The target was the GOLD domain of transmembrane emp24 domain-containing protein 1 from Pongo abelii: KQCFYQSAPANASLETEYQVIGGAGLDVDFTLESPQGVLLVSESRKADGVHTVEPTEAGDYKLCFDNSFSTISEKLVFFELIF

The starting binder was a nanobody of 124 residues: QVQLVESGGGLVQAGGSLRLSCAASRYIENIAATAWFRRAPGKEREFVAAILRSDDSTYYADSVKGRFTISRDHAKNTVSLQMNSLRPEDTAVYYCAIQAFYDSDGRLYNQVYWGQGTRVTVSA

Backbone model:
């Protein structure tokens, strides 16, 4: 499980896109949490996803990618956040 | 401000080749990967190829495997996409992207840089 953060201003639009590029199975578990700790997105065993948060709360959004269902290899994930 | 500049796009006949290049306007710290994406008219952006900074491992979308090659030019510190055996369905605007991570106050942040895109048109 690996987590990353994205700071956002209040009242903006945040698009989160991720794409599994490498690794066994080409899928991951993905979560997105608000700065207040609210789970906004939870997806299991997905190869990609696109999600929009609007309006944003100010603070750090937390993105986590988890492949704990696989012990063979780490997965390469490309992801981006767009305002 | 960091800007990525793509070059090498153009018009080519089916079966032909093009080589795209991507350069950053200034140094980017902690690069994890450089990737190419493309968007055809009326379609969603799709992954094409990526190269990891750590060991130059490469990854390709199934639709381009065996025809496209991504590589890093160590002398120029640029990333290129060699596109061979081009087909009309490869027609798209091709975008270079760099994914980088930076640490601040014990948190790891994601930063992606995008180019403006270069148009590739493959005629039948």
């Amino acid at each position: 499980k690996q987590c990353f953060y994205q700071s956002a201003p209040a009242n903006a639009s945040l698009e989160t896109e991720y794409q599994v590029i490498g690794g066994a199975g080409l899928d991951v578990d993905f979560t997105l949490e608000s700065p207040q700790g609210v789970l906004l997105v939870s997806e299991s065993r997905k190869a990609d996803g696109v999600h929009t948060v609007e309006p944003t709360e100010a603070g750090d959004y937390k993105l986590c990618f988890d492949n704990s269902f696989s012990t063979i290899s780490e997965k390469l994930v490309f992801f981006e956040l767009i305002f | 401000q960091v800007q990525l500049v793509e070059s090498g796009g153009g018009l080519v006949q089916a079966g032909g080749s093009l080589r795209l290049s991507c350069a950053a306007s200034r140094y980017i710290e902690n690069i994890a990967a450089t990737a190419w994406f493309r968007r055809a008219p009326g379609k969603e952006r799709e992954f094409v190829a990526a190269i990891l900074r750590s060991d130059d491992s490469t990854y390709y979308a199934d639709s381009v495997k065996g025809r496209f090659t991504i590589s890093r030019d160590h002398a120029k510190n640029t990333v290129s996409l060699q596109m061979n055996s081009l087909r009309p369905e490869d027609t798209a605007v091709y975008y270079c992207a760099i994914q980088a991570f930076y640490d601040s106050d014990g948190r790891l942040y994601n930063q992606v840089y995008w180019g403006q895109g270069t148009r590739v048109t493959v005629s039948a």

The site lay almost entirely on strands of the target. Its Ile21, Leu76 and Phe78 formed a hydrophobic patch facing the nanobody's framework and CDR2, while Phe4, Tyr5 and Phe79 met CDR3, and Glu17, Asp60 and Glu80 offered acidic partners. Residues are numbered sequentially along each chain, not by an antibody scheme. All structures and effects on binding described here were computed, and none was measured.

The first mutant, with phenylalanine in place of Ala33 in CDR1, was superior to the starting design by the score and became the best design so far. Alanine had made no steady contact, whereas the ring lay against target Ile21, Leu76, Val77 and Phe78. Covering this patch probably outweighed the contacts that binder Ala50, Tyr59 and Gln99 gave up there.

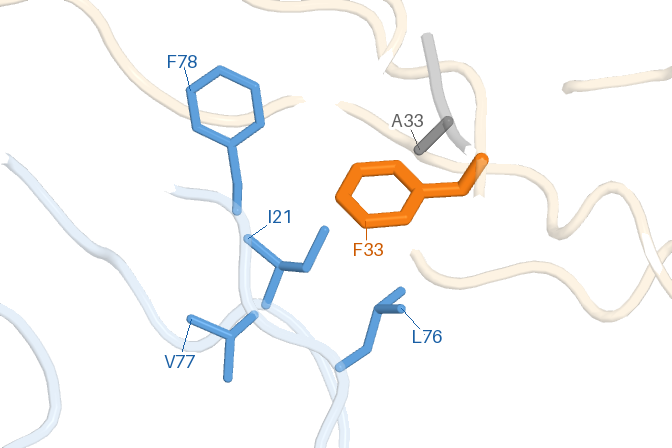
Phenylalanine (orange) in place of Ala33 (gray), with target Ile21, Leu76, Val77 and Phe78 in blue. In every panel, a dashed line is a polar contact in that particular model; the text goes by what most predictions agree on, which may be fewer bonds.

Glutamine in place of Asn110 in CDR3 left the prediction essentially unchanged, and asparagine was kept. The longer amide still touched target Phe79 and Leu81, and a backbone hydrogen bond to target Tyr5 disappeared without evident cost.

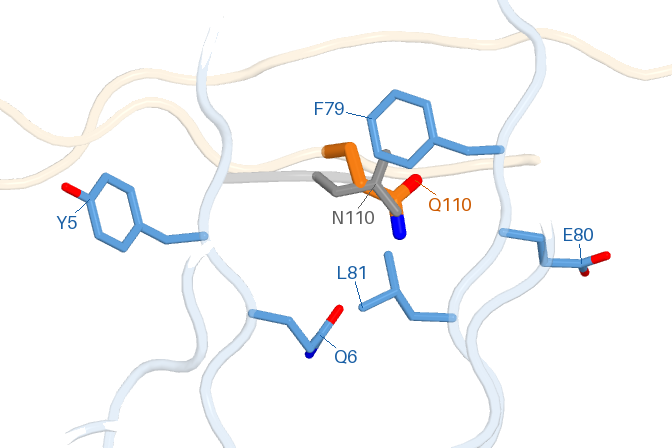
Glutamine in place of Asn110, with target Tyr5, Phe79 and Leu81.

Methionine in place of Gln99 in CDR3 brought a predicted loss. It added packing against target Phe78 but could not reproduce the amide's hydrogen bond to the backbone of Phe79. The salt bridge from binder Arg45 to target Glu17 and the backbone bond from binder Asn110 to target Tyr5 also vanished, so the cost may have been spread across the interface.

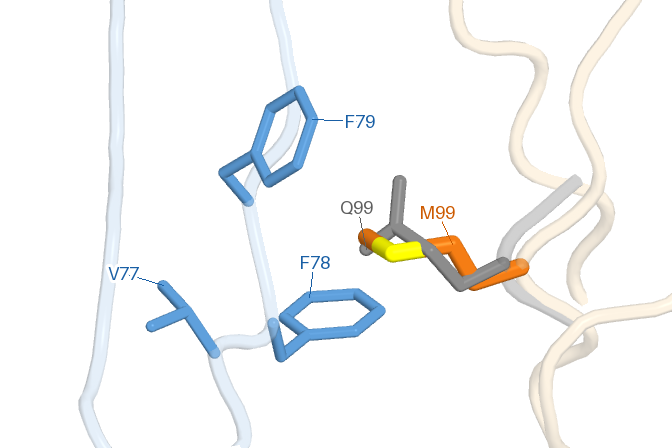
Methionine in place of Gln99, with target Val77, Phe78 and Phe79.

With asparagine in place of Leu52 in CDR2, the mutant was level with the best design so far and was not retained. Leucine had rested against target Leu76, which asparagine only grazed, suggesting that this hydrophobic contact contributed little.

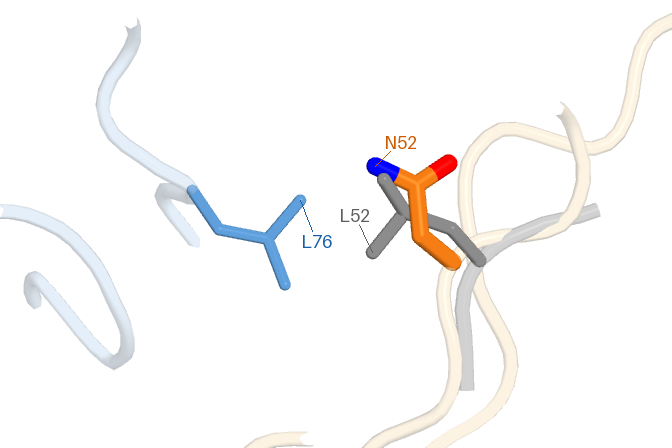
Asparagine in place of Leu52, with target Leu76.

Isoleucine in place of Gln99 made no appreciable difference to the score, and glutamine stayed. The branched side chain met target Phe78 and gave up both packing and hydrogen bonding with Phe79. Binder Asn110 acquired a bond to that same backbone, which may have compensated.

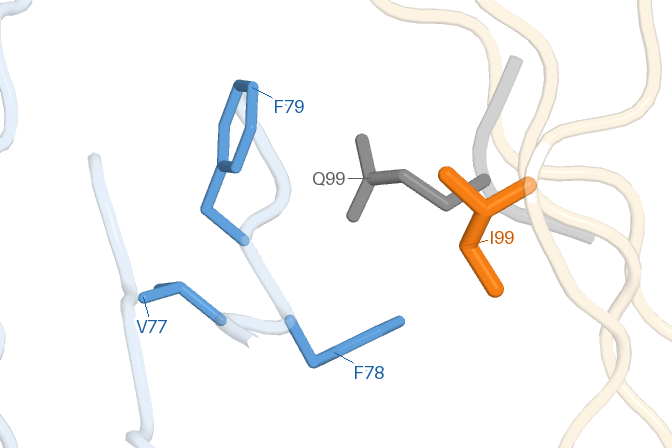
Isoleucine in place of Gln99, with target Val77, Phe78 and Phe79.

Glutamine in place of Leu108 in CDR3 was neutral by the score and was set aside. Both residues lay against target Phe4 and formed a backbone hydrogen bond with Tyr5, an interaction that needs no particular side chain.

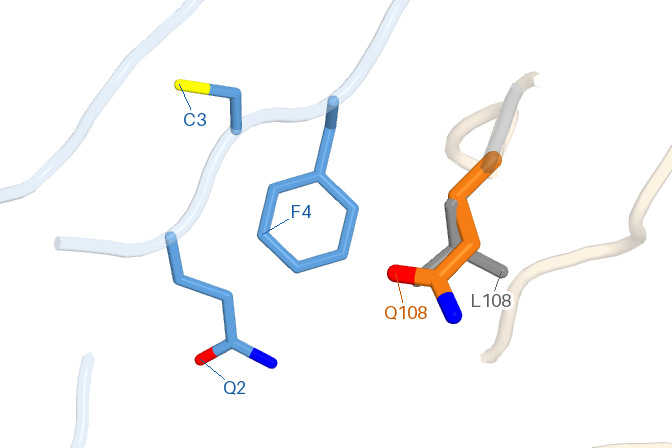
Glutamine in place of Leu108, with target Gln2, Cys3 and Phe4.

The mutant with glutamine in place of Val112 in CDR3 was inferior by the score. Valine had touched target Phe78 and Glu80; glutamine kept only the former and bonded to the backbone of Phe79. Binder Gln99 lost its own bond to that backbone, and binder Arg45 its salt bridge to target Glu17, so the new amide may have displaced more than it added.

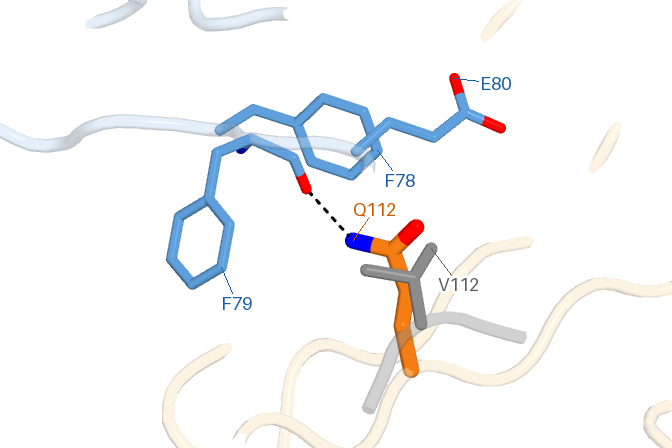
Glutamine in place of Val112, with target Phe78, Phe79 and Glu80.

Histidine in place of Phe101 in CDR3 gave a predicted gain and was carried forward with Phe33. The smaller, more polar ring stayed against target Phe4 but left Phe79. Binder Gln99 gained a hydrogen bond to the backbone of target Val77, while binder Asn110 exchanged its bond with target Tyr5 for one to the Phe79 backbone. The benefit may have come from these neighbours settling against the target strand.

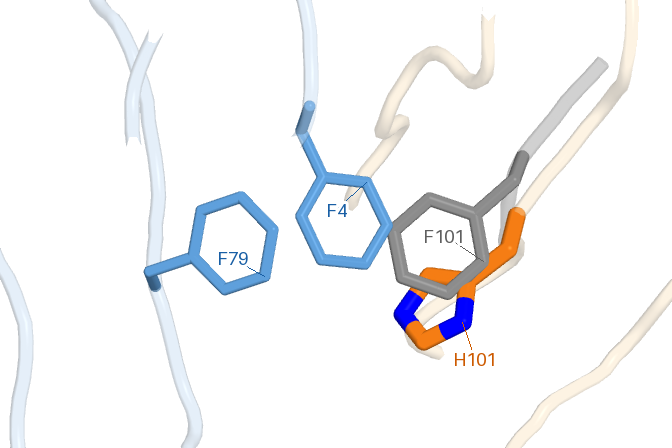
Histidine in place of Phe101, with target Phe4 and Phe79.

On this new background, isoleucine in place of Asn110 produced a predicted loss. It contacted target Phe4 and Phe79 and restored the backbone pairing with Tyr5, but the hydrogen bond to Phe79 was gone. Binder Val112 and Trp114 also lost interactions with target Glu80, which may have contributed.

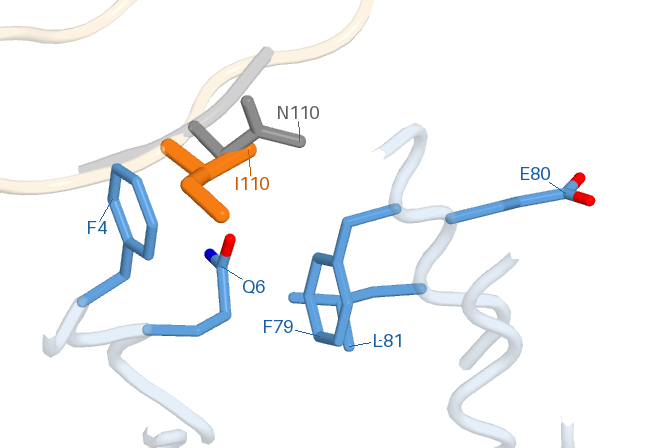
Isoleucine in place of Asn110, with target Phe4, Phe79 and Glu80.

Methionine in place of Leu108 yielded neither a predicted gain nor a loss, and leucine remained. Packing against target Phe4 and the backbone bond with Tyr5 persisted, as they had with glutamine, again suggesting a tolerant position.

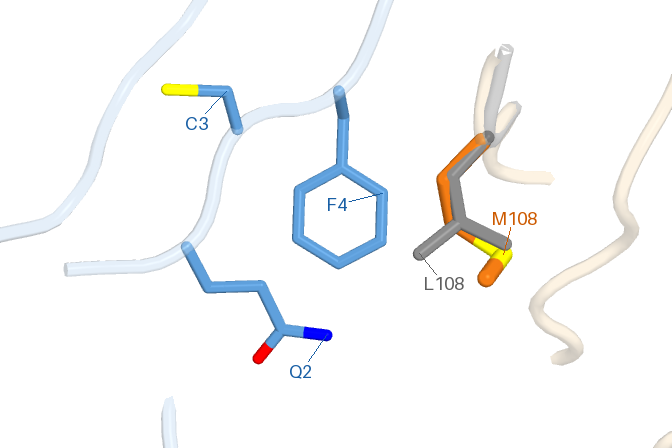
Methionine in place of Leu108, with target Gln2, Cys3 and Phe4.

Phenylalanine in place of Asn110 scored about the same as the best design so far and was not adopted. The ring gave up the hydrogen bond to target Phe79 but spread across Phe4, Tyr5, Gln6, Leu63, Phe79, Glu80 and Leu81. This broad packing apparently did no more than make up for the asparagine.

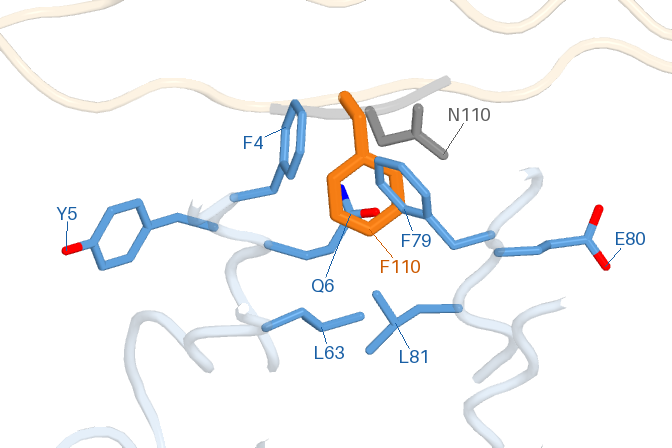
Phenylalanine in place of Asn110, with target Phe4, Tyr5, Leu63, Phe79 and Leu81.

Leucine in place of Gln99 proved inferior by the score. It lay against target Phe78 and Phe79 but forfeited the hydrogen bonds to the backbone of Val77 and Phe79. As with methionine, nonpolar contact seemed a poor exchange when no new bond arose elsewhere along that backbone.

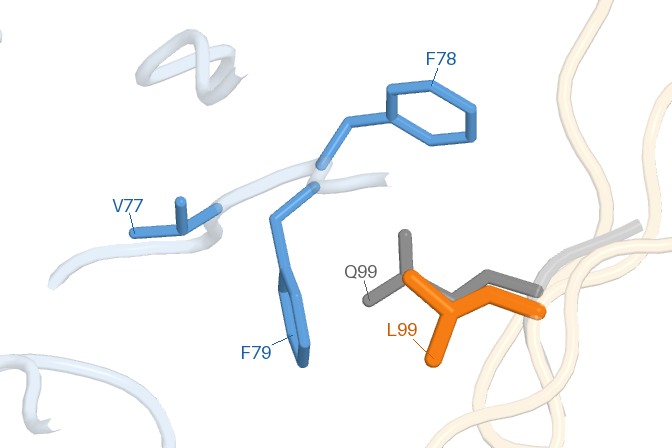
Leucine in place of Gln99, with target Val77, Phe78 and Phe79.

Methionine in place of Asn110 caused a large predicted loss. It touched target Phe4 and Phe79 without the former hydrogen bond. Farther away, binder Phe33, Leu52 and Tyr59 all parted from target Leu76, while binder Ala32 and Phe33 met target Glu74, suggesting that the nanobody had shifted on the hydrophobic patch.

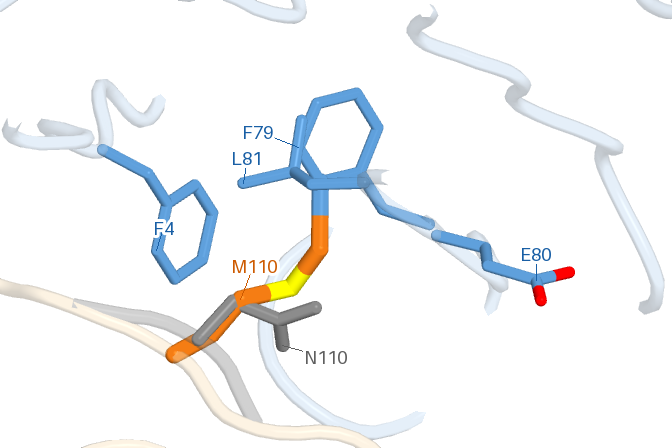
Methionine in place of Asn110, with target Phe4, Phe79, Glu80 and Leu81.

Glutamine in place of Asn110, now alongside His101, was inferior by the score. It preserved the bond to the backbone of target Phe79 and added contact with Phe4 and Leu81, although binder Val112 left target Glu80. The contacts do not readily explain why a previously neutral substitution now carried a cost.

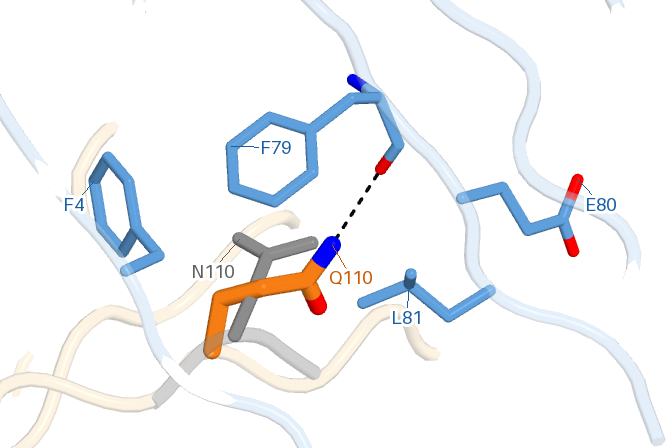
Glutamine in place of Asn110, with target Phe4, Phe79, Glu80 and Leu81.

Leucine in place of Phe33 left the score about where it was, and phenylalanine was retained. Leucine reached target Leu76 and Phe78 but not Ile21 or Val77, and binder Ala97 regained contact with target Phe78. Hydrophobic bulk therefore seemed more important here than aromaticity.

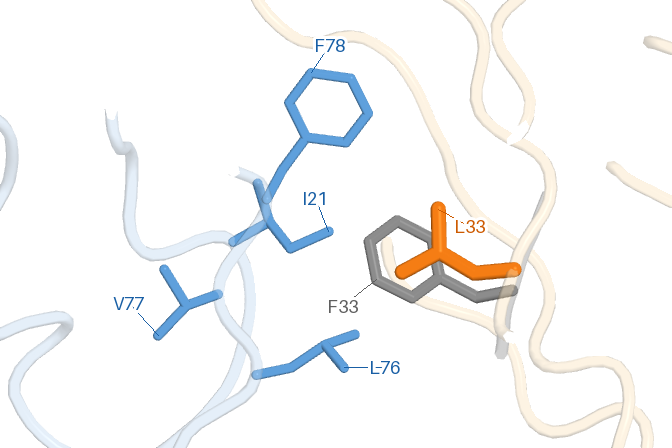
Leucine in place of Phe33, with target Ile21, Leu76, Val77 and Phe78.

Tryptophan in place of Arg107 in CDR3 had no clear predicted effect and was not carried forward. The indole kept contact with target Tyr5 and replaced the salt bridge to Asp60 with packing, while binder Tyr109 lost its hold on that aspartate. Polar pairing with target Asp60 thus appeared dispensable.

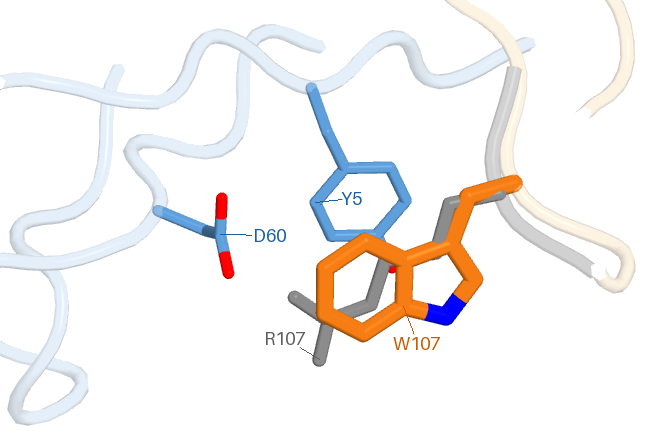
Tryptophan in place of Arg107, with target Tyr5 and Asp60.

The mutant with tyrosine in place of Asn110 was inferior by the score, and asparagine remained. Tyrosine lost the hydrogen bond to target Phe79 and lay against Phe4, Phe79, Glu80 and Leu81, missing the contacts that phenylalanine had made with Tyr5, Gln6 and Leu63. Its hydroxyl may have kept the ring from seating as fully.

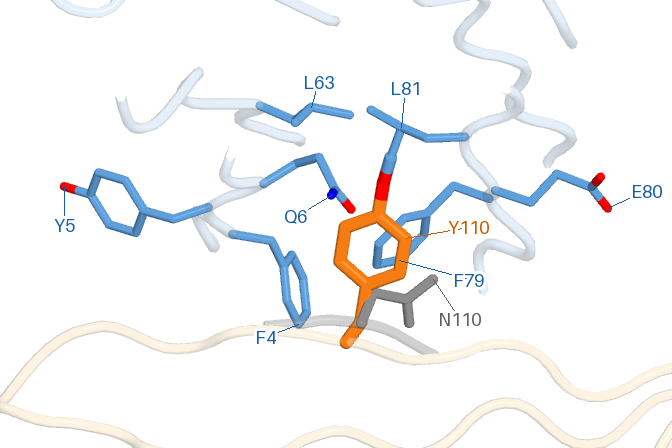
Tyrosine in place of Asn110, with target Phe4, Leu63, Phe79 and Leu81.

Isoleucine in place of Tyr109 in CDR3 gave a slight predicted gain and was kept. Tyrosine had lain against target Tyr5, Gln6 and Asp60 and hydrogen-bonded to the aspartate, whereas isoleucine only brushed Phe4 and Tyr5. These diminished contacts do not account for the gain.

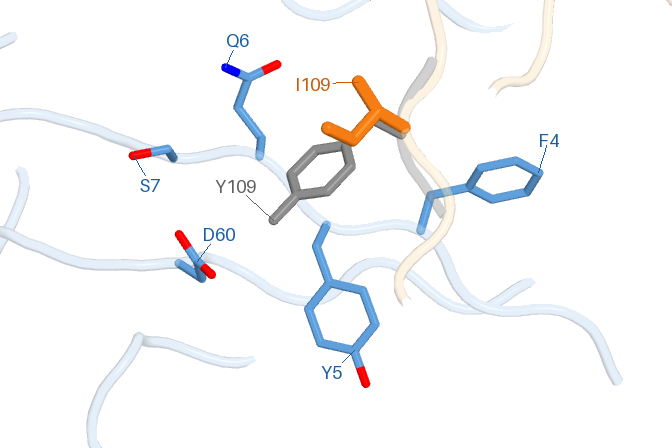
Isoleucine in place of Tyr109, with target Phe4, Tyr5, Gln6 and Asp60.

The best design overall combined Phe33, His101 and Ile109. It was far superior to the start by the score and had a confidently predicted interface. Its sequence was: QVQLVESGGGLVQAGGSLRLSCAASRYIENIAFTAWFRRAPGKEREFVAAILRSDDSTYYADSVKGRFTISRDHAKNTVSLQMNSLRPEDTAVYYCAIQAHYDSDGRLINQVYWGQGTRVTVSA

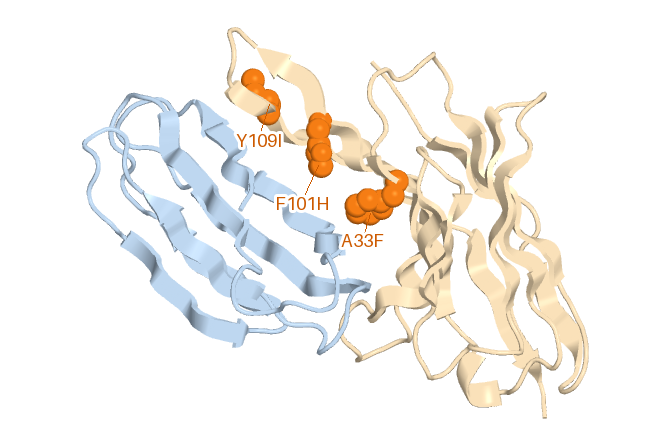
The final complex, with the target pale blue, the binder pale orange and the substituted side chains as orange spheres.

The predictions favored a bulky hydrophobic residue, phenylalanine or leucine, at binder position 33 against target Leu76 and Phe78, with framework Phe37, Phe47 and Trp114 also covering the hydrophobic patch. In CDR3 they favored Gln99 and Asn110 bonding to the target backbone at Val77 and Phe79, histidine at 101 beside target Phe4, valine at 112 and, slightly, isoleucine at 109. Binder positions 52, 107 and 108 tolerated the substitutions tried. The predictions disfavored methionine or leucine at 99, glutamine at 112, and most larger residues at 110, above all methionine.